Biochemist: The target is a VapC family toxin from a type II toxin-antitoxin system of the PVC group of bacteria.

Its sequence is: MSAYFDSGVLIKLYVPESNSSDAAAWVRQYDGPIVFTQLQENEVRNAIRLKSARKEITDAQLRAALASITADVEQGTLNRPSLDWVSAWQTAEQLSQRYAHETLCRTLDSLHVAVARVLRISAFISLDERQRKLAKKAGLRVRPEGN

The starting design is a 72-residue minibinder: MLEEYKKVLKKIAEENPGRAPQIELFIENLEEGKSVEEAAKIFKEQFKLAEKFGEEVYDKLKGGDFEEILKN

Folding the sequences together gives this model.
Amino acid sequence: MSAYFDSGVLIKLYVPESNSSDAAAWVRQYDGPIVFTQLQENEVRNAIRLKSARKEITDAQLRAALASITADVEQGTLNRPSLDWVSAWQTAEQLSQRYAHETLCRTLDSLHVAVARVLRISAFISLDERQRKLAKKAGLRVRPEGN
Amino acid sequence: MLEEYKKVLKKIAEENPGRAPQIELFIENLEEGKSVEEAAKIFKEQFKLAEKFGEEVYDKLKGGDFEEILKN
Repeated sequence: MSAYFDSGVLIKLYVPESNSSDAAAWVRQYDGPIVFTQLQENEVRNAIRLKSARKEITDAQLRAALASITADVEQGTLNRPSLDWVSAWQTAEQLSQRYAHETLCRTLDSLHVAVARVLRISAFISLDERQRKLAKKAGLRVRPEGN
Repeated sequence: MLEEYKKVLKKIAEENPGRAPQIELFIENLEEGKSVEEAAKIFKEQFKLAEKFGEEVYDKLKGGDFEEILKN
């Protein structure tokens, strides 16, 4: 696995948004299955449900998006890795202790960076400025590159 | 042609049950008056990791022998 995609990037692969072509292009730059941990899966599925609750997508679009995630896991395009969650949370605490003051990352944002570290993934794909800053401090290669 | 397209799409959904809700969305687009070309484009734009499947659906609708497909 060569890259960790933040949930905000992954959701663009399943819901029509203005930056969805960009997200697809970033995914195509990294060969192999896309990492899809329980953290990413829970956030993506919940965010799609919230879009439906806010009436930003229809019920039919919601059902199709959630089913497409399931199908992509079944086909191996999305890969659910084995992960040491105790180590991931310990790493998140260390990142918080060291960097929260300057990055202002919240708990789950830090956990994404920690998970990428524990999985030994070097590329971190995110549009969230706080998360990007933390990922850089954590030694990850942040993409897309800055403006 | 709408009813023939829907029969083919329902058969594709039966053969690919994990994609059935996406096929249902395709059918809804056709029922709204969109062409097969437009519905396939929407499918591929919405489901970026399933673009190849969307192309296969389009190919069956545009190049398919409906009578042969539906008899089998």

Where do they meet?

Structural biologist: The structures and binding effects here all come from computation, not from experiments. The binder's second helix lies along a target helix. Binder R19 forms a salt bridge with target D72, while binder P21, Q22 and L25 cover the alanine-rich stretch from target A60 to S68. Binder Q46 touches target P16, and the following loop, with F47, K48 and L49, reaches a patch around target L13.

Biochemist: What happens with Q22K and L25R in the binder?

Structural biologist: Predicted affinity falls sharply. Originally, Q22 hydrogen-bonds to target S68 and L25 rests against target A60, Q61 and A64, but the mutant has no reliable placement. Two long, charged side chains probably suit this alanine-rich surface poorly, though their effects cannot be separated. The starting design stays.

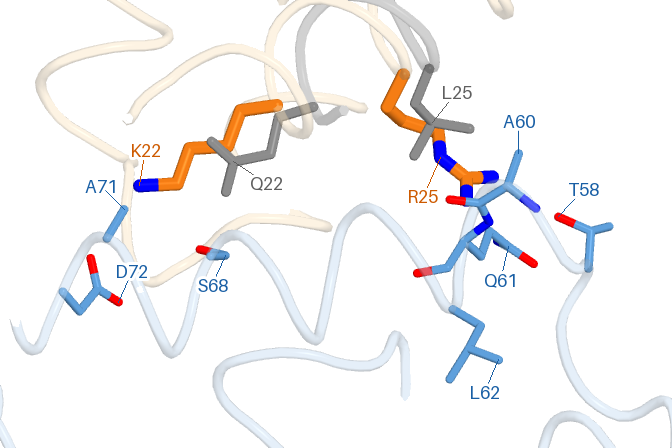
Q22K and L25R on the earlier pose near target A60, Q61 and S68, with old side chains gray, new ones orange and target residues blue. In every panel, a dashed line is a polar contact in that particular model; the description keeps to bonds found in a majority of the models.

Biochemist: What about P21E, E28P and L49Q?

Structural biologist: That mutant ranks lower. L49 nestles among target L13, I34, D72, T77 and L78, whereas Q49 reaches only target L13 and A24, suggesting lost hydrophobic packing. E21 keeps target A67 but loses R63, and P28 leans on target A60, although proline may strain the binder's helix. Binder Q46 gains a hydrogen bond to the backbone of target Q61, while R19 and Q22 each lose some contact.

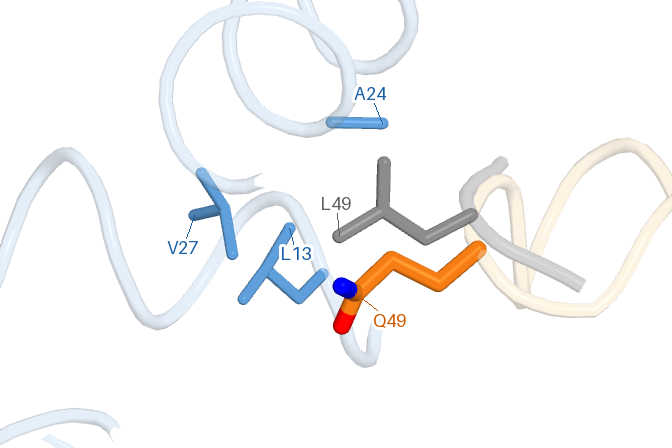
L49Q near target L13, A24 and V27, with the old binder laid onto the new pose.

Biochemist: And R19H, F47K and L49A together?

Structural biologist: The mutant is far less likely to bind, by the model, and its position is uncertain. Besides its salt bridge, R19 hydrogen-bonds to target S68 and Q75, a network that the shorter, mostly neutral histidine probably cannot sustain. F47K puts a charge where a ring meets target A64 and S68, and L49A removes most of a well-packed side chain.

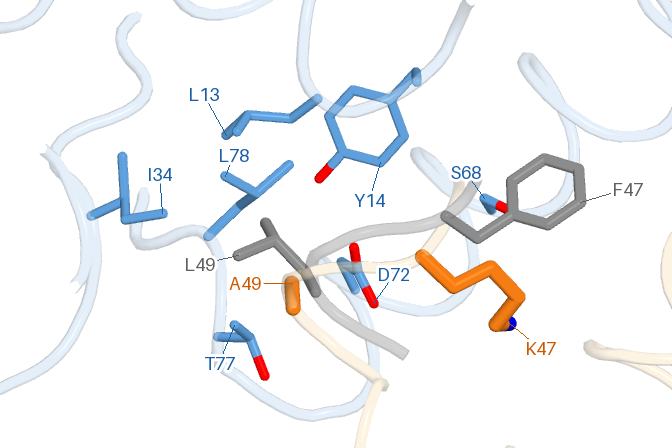
L49A and F47K beside target L13, I34, S68 and L78.

Biochemist: How do R19I and E28A fare?

Structural biologist: Predicted affinity decreases greatly, and no dependable complex emerges. Binder E28 only grazes target A60, so I suspect R19I matters more: isoleucine can neither pair with target D72 nor offer side-chain hydrogen bonds. The mutations come together, so that remains an inference.

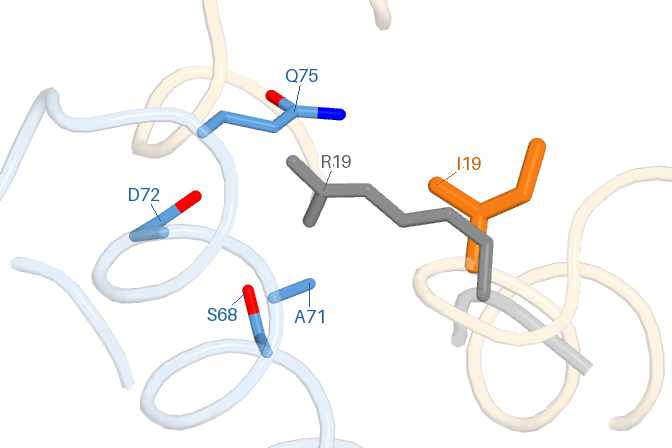
R19I on the earlier pose, facing target S68, A71, D72 and Q75.

Biochemist: What do Q46N and K48R do?

Structural biologist: Predicted affinity rises, and this becomes the best design so far. N46 still touches target P16. R48 keeps the backbone-to-backbone hydrogen bond with target L13 and the packing against target L13 and A24, while trading target S20 for S21. Binder Q22 gains contact with target A67 and loses its hydrogen bond to target S68. Both mutations preserve the chemistry and may refine the fit, but neither can take the credit alone.

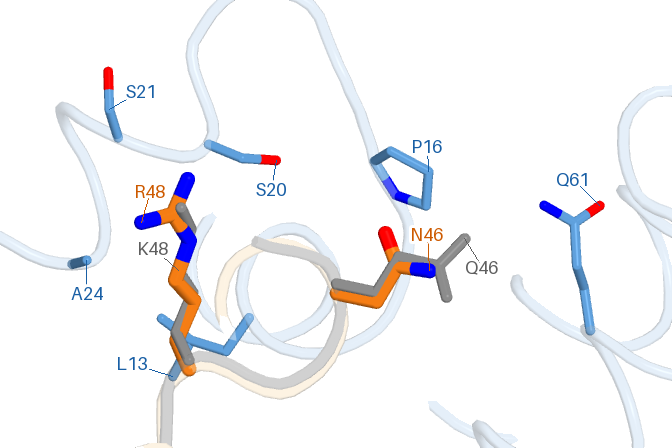
K48R and Q46N near target L13, P16, S20, S21 and A24.

Biochemist: On that background, what about E24H, L49I and E51I?

Structural biologist: They are predicted to be very harmful, leaving no trustworthy binding mode. E51I removes a salt bridge to target R28, and L49I moves the side chain's branch toward the backbone, which may fit poorly between target L13 and I34. Binder E24 has only a glancing contact with target R63 to lose.

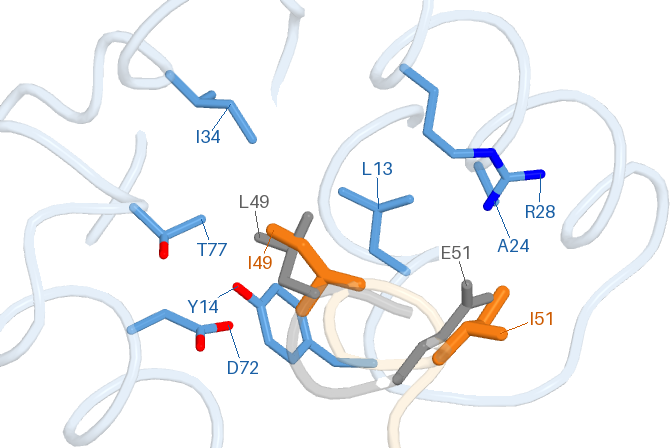
L49I and E51I near target L13, R28 and I34.

Biochemist: Suppose R19I is paired with F47K?

Structural biologist: The pair ranks far lower than the best design so far, and the model cannot settle on a placement. R19I removes the charge that pairs with target D72, and lysine is probably a poor substitute for the flat, nonpolar ring lying against target A64 and S68.

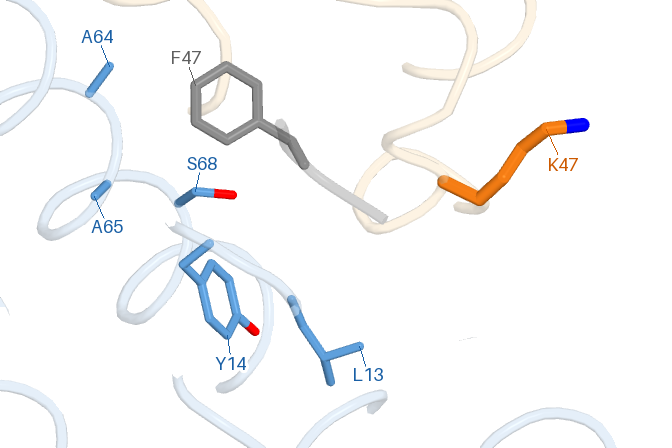
F47K on the earlier pose, near target Y14, A64, A65 and S68.

Biochemist: And R19M with Q22L?

Structural biologist: Predicted affinity falls steeply, with no convincing arrangement of the two chains. Methionine is long and flexible but lacks arginine's charge and hydrogen-bond donors for target D72 and Q75. Leucine brings a branched side chain where Q22 meets target A64, A67 and S68; its own effect is unclear.

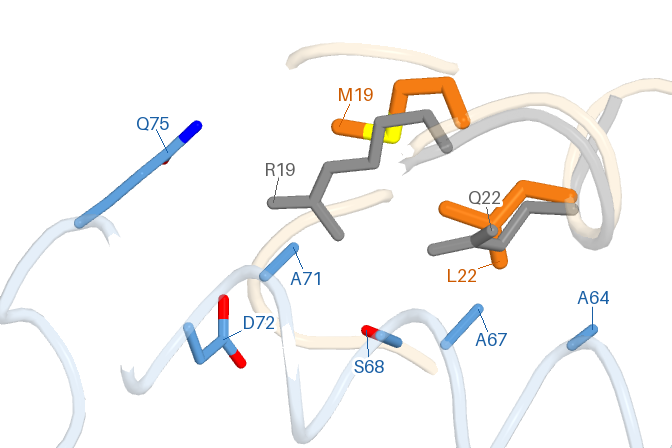
Q22L and R19M along target A64, A67, S68, D72 and Q75.

Biochemist: What comes of G18A, L25Q and R48F?

Structural biologist: This mutant ranks much lower and cannot be positioned with confidence. G18 just brushes target A67 and A71, so an added methyl might crowd them. L25Q makes a nonpolar contact polar, and R48F puts a rigid ring where a flexible, charged chain runs past target L13, S21 and A24. Any of these could contribute.

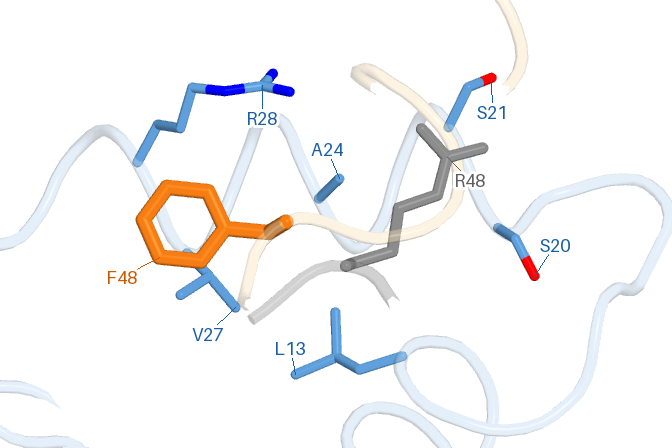
R48F beside target L13, S20, S21 and A24.

Biochemist: How about R19Y and F47V?

Structural biologist: By the model, binding is much less likely. The binder adopts a different pose, in which neither Y19 nor V47 keeps a steady hold on the target. Gone are arginine's links to target S68, D72 and Q75 and phenylalanine's packing against target A64 and S68, which suggests that one or both residues help orient the binder.

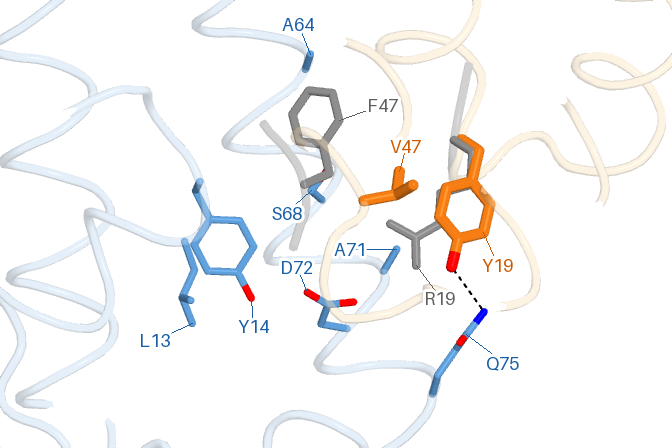
R19Y and F47V near target A64, S68, D72 and Q75.

Biochemist: What is the effect of E24N and L49Y?

Structural biologist: There is a large decrease in predicted affinity, and the bound geometry is unresolved. E24 hardly reaches target R63, making L49Y the likelier cause. Tyrosine's ring and hydroxyl may not fit the space that leucine occupies among target L13, I34 and L78.

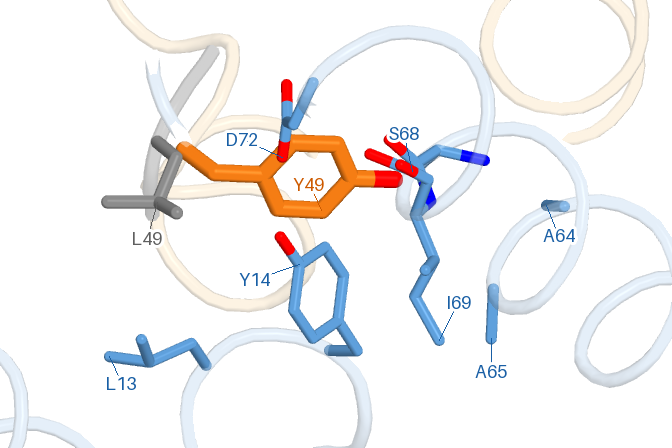
L49Y on the earlier pose, near target L13, Y14, S68, I69 and D72.

Biochemist: And F47L with L49M?

Structural biologist: That combination is predicted to be strongly harmful, with no reliable complex to inspect. Both positions stay hydrophobic, so hydrophobicity alone seems insufficient. Shape probably matters, whether that of the ring against target A64 and S68, the leucine beside target L13 and I34, or both.

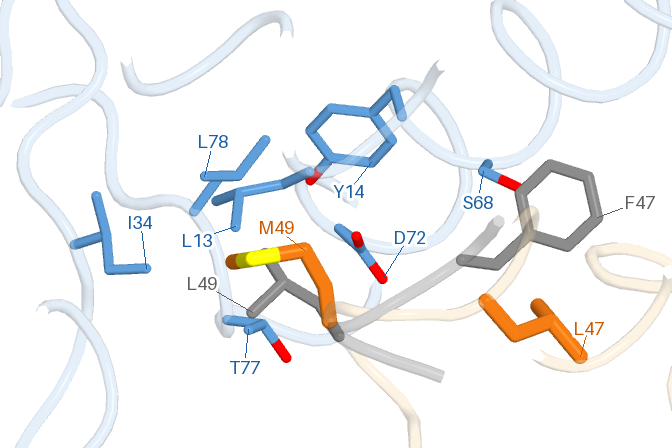
L49M and F47L near target L13, I34, S68 and L78.

Biochemist: What happens with Q22A and V57I?

Structural biologist: Predicted affinity increases, and both mutations join the best design so far. Where Q22 presses against target A64, A67 and S68, A22 only skims A64 and S68. Binder R19 also loses its hydrogen bond to target S68, and position 57 has no steady target contact before or after. The contacts do not explain the gain. Alanine may stabilize the helix, or isoleucine may improve the binder's internal packing.

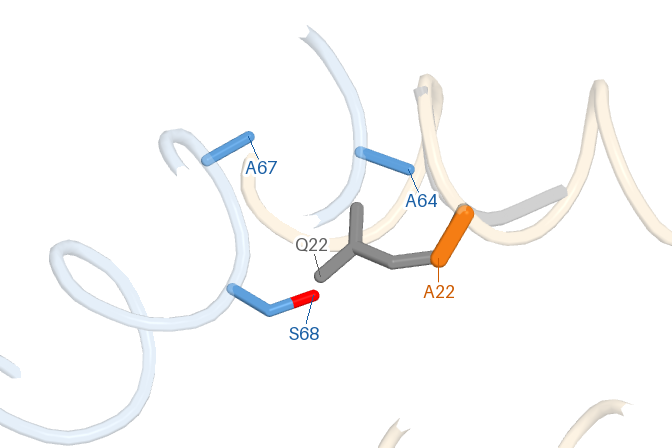
Q22A opposite target A64, A67 and S68.

Biochemist: What about K62M, G63N and N72Q?

Structural biologist: The mutant ranks higher, so all three are carried forward. Binder positions 62 and 63 lie in the fourth helix and 72 is at the chain's end. None makes a persistent target contact in either form, so the interface offers no explanation. An effect on the binder's own fold is possible.

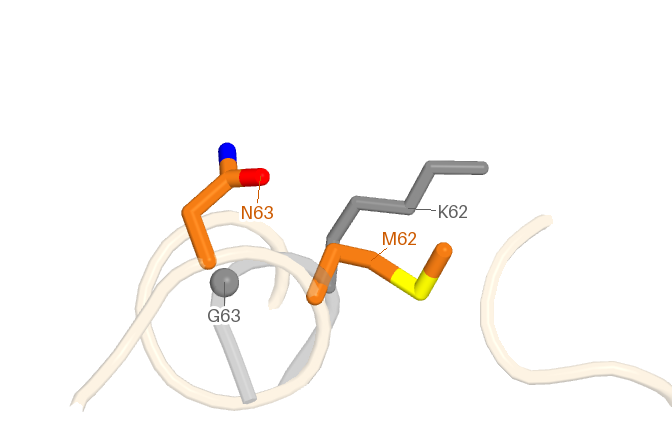
K62M and G63N, with no target residue close enough to be drawn.

Biochemist: How do R19K and E51L compare with that design?

Structural biologist: They rank far lower and yield no credible placement. Lysine keeps the positive charge, but may be unable to span target D72 and Q75 as arginine's broad guanidinium group does. Binder E51 is only marginally in contact with target R28 here, though replacing it with a hydrophobic residue could also carry a cost.

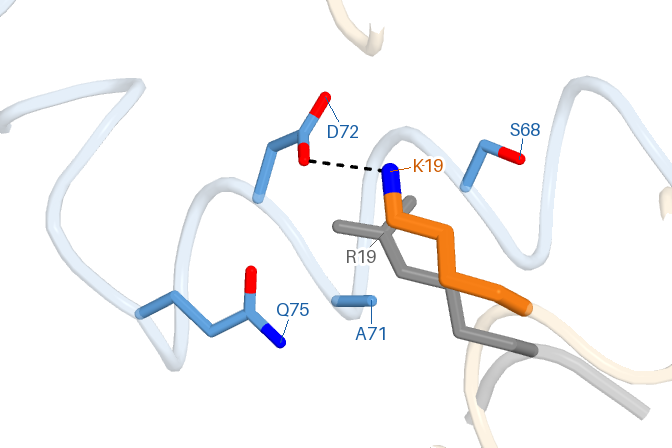
R19K facing target S68, A71, D72 and Q75.

Biochemist: And A22I with L49M?

Structural biologist: Predicted affinity falls a long way, and the binder's position becomes uncertain. Isoleucine adds branched bulk near target A64 and S68 and favors a helix less than alanine does. Methionine replaces leucine's compact fork among target L13, I34 and L78. Both mutants containing L49M rank far lower, which casts suspicion on it without isolating it.

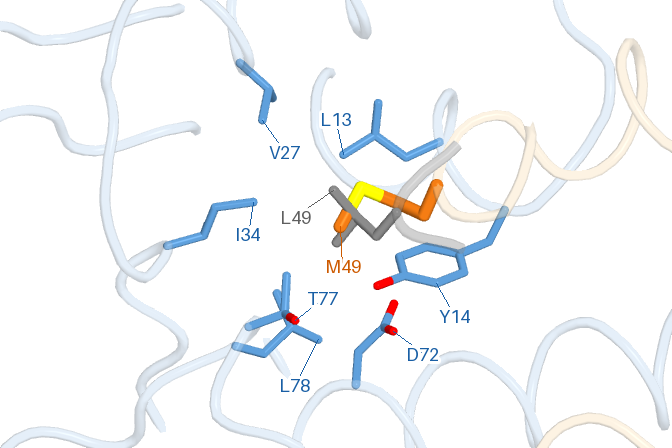
L49M among target L13, I34, D72, T77 and L78.

Biochemist: What do N46Q and R48Q give?

Structural biologist: Predicted affinity decreases. Position 46 returns to glutamine and still touches target P16. Q48 stays against target L13 and A24 but loses target S21 and the backbone hydrogen bond to L13. Since that bond uses no side-chain atoms, its loss suggests a shift in the binder's loop.

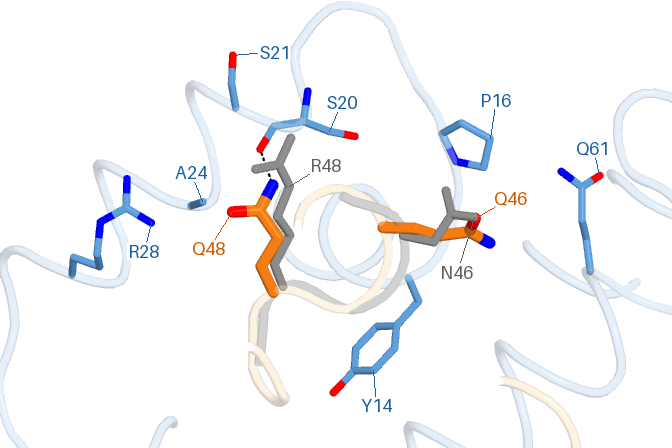
R48Q and N46Q near target P16, S20, S21 and A24.

Biochemist: And L25F with R48I?

Structural biologist: The mutant is less likely to bind, by the model, so neither mutation is kept. F25 meets target A60, Q61 and A64 just as leucine does. I48 retains the backbone bond to target L13 but loses target S21, and binder P21 loses target A64. A shorter, uncharged residue at 48 may cover its site less well, or the larger ring may nudge the binder's helix.

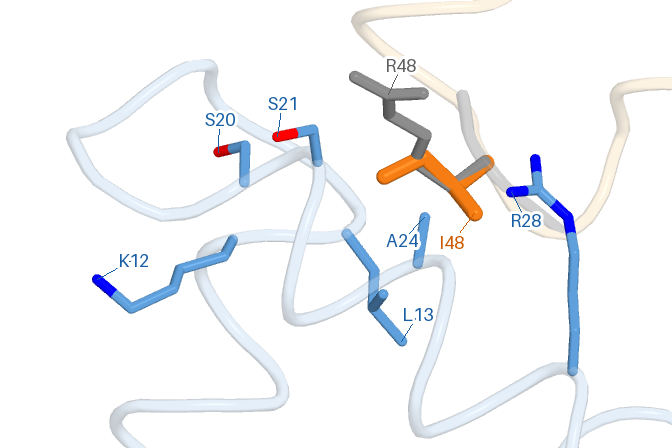
R48I beside target K12, L13, S21 and A24.

Biochemist: Which design comes out best overall?

Structural biologist: The one carrying Q22A, Q46N, K48R, V57I, K62M, G63N and N72Q. It ranks far higher than the start, and its interface is predicted with confidence.

Its sequence is: MLEEYKKVLKKIAEENPGRAPAIELFIENLEEGKSVEEAAKIFKENFRLAEKFGEEIYDKLMNGDFEEILKQ

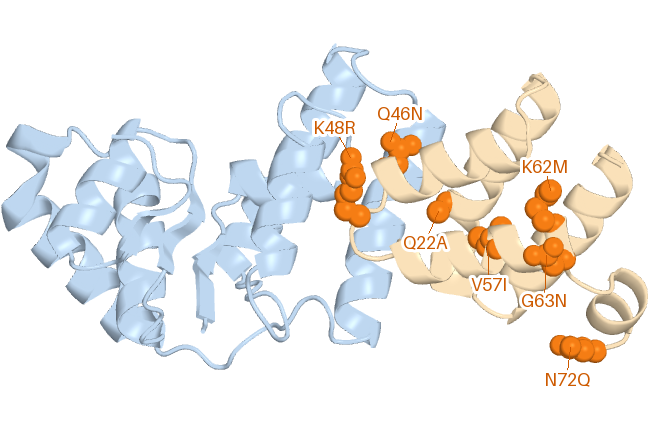
The whole final complex, with the target pale blue, the binder pale orange and side chains that differ from the start as orange spheres.

Biochemist: So what does this target want from a binder?

Structural biologist: The predictions favor a helix and a loop working together. On the binder's helix, they favor arginine at 19 to engage target D72 and Q75, with nonpolar P21 and L25 covering the alanine-rich surface. A small alanine is enough at 22.

Around the loop, they favor asparagine at 46 against target P16, phenylalanine at 47 over target A64 and S68, and arginine at 48, with its backbone bonded to target L13 and its side chain reaching target S21 and A24. Leucine is preferred at 49, among target L13, I34, D72, T77 and L78.

The predictions argue against replacing binder R19, F47 or L49, even with similar residues, and against charged or branched side chains at 22, polar ones at 25 and uncharged ones at 48. Every mutant combines several mutations, so these preferences are inferred from patterns. The predicted gains come from keeping those main contact residues while making modest changes beside them and varying positions away from the interface.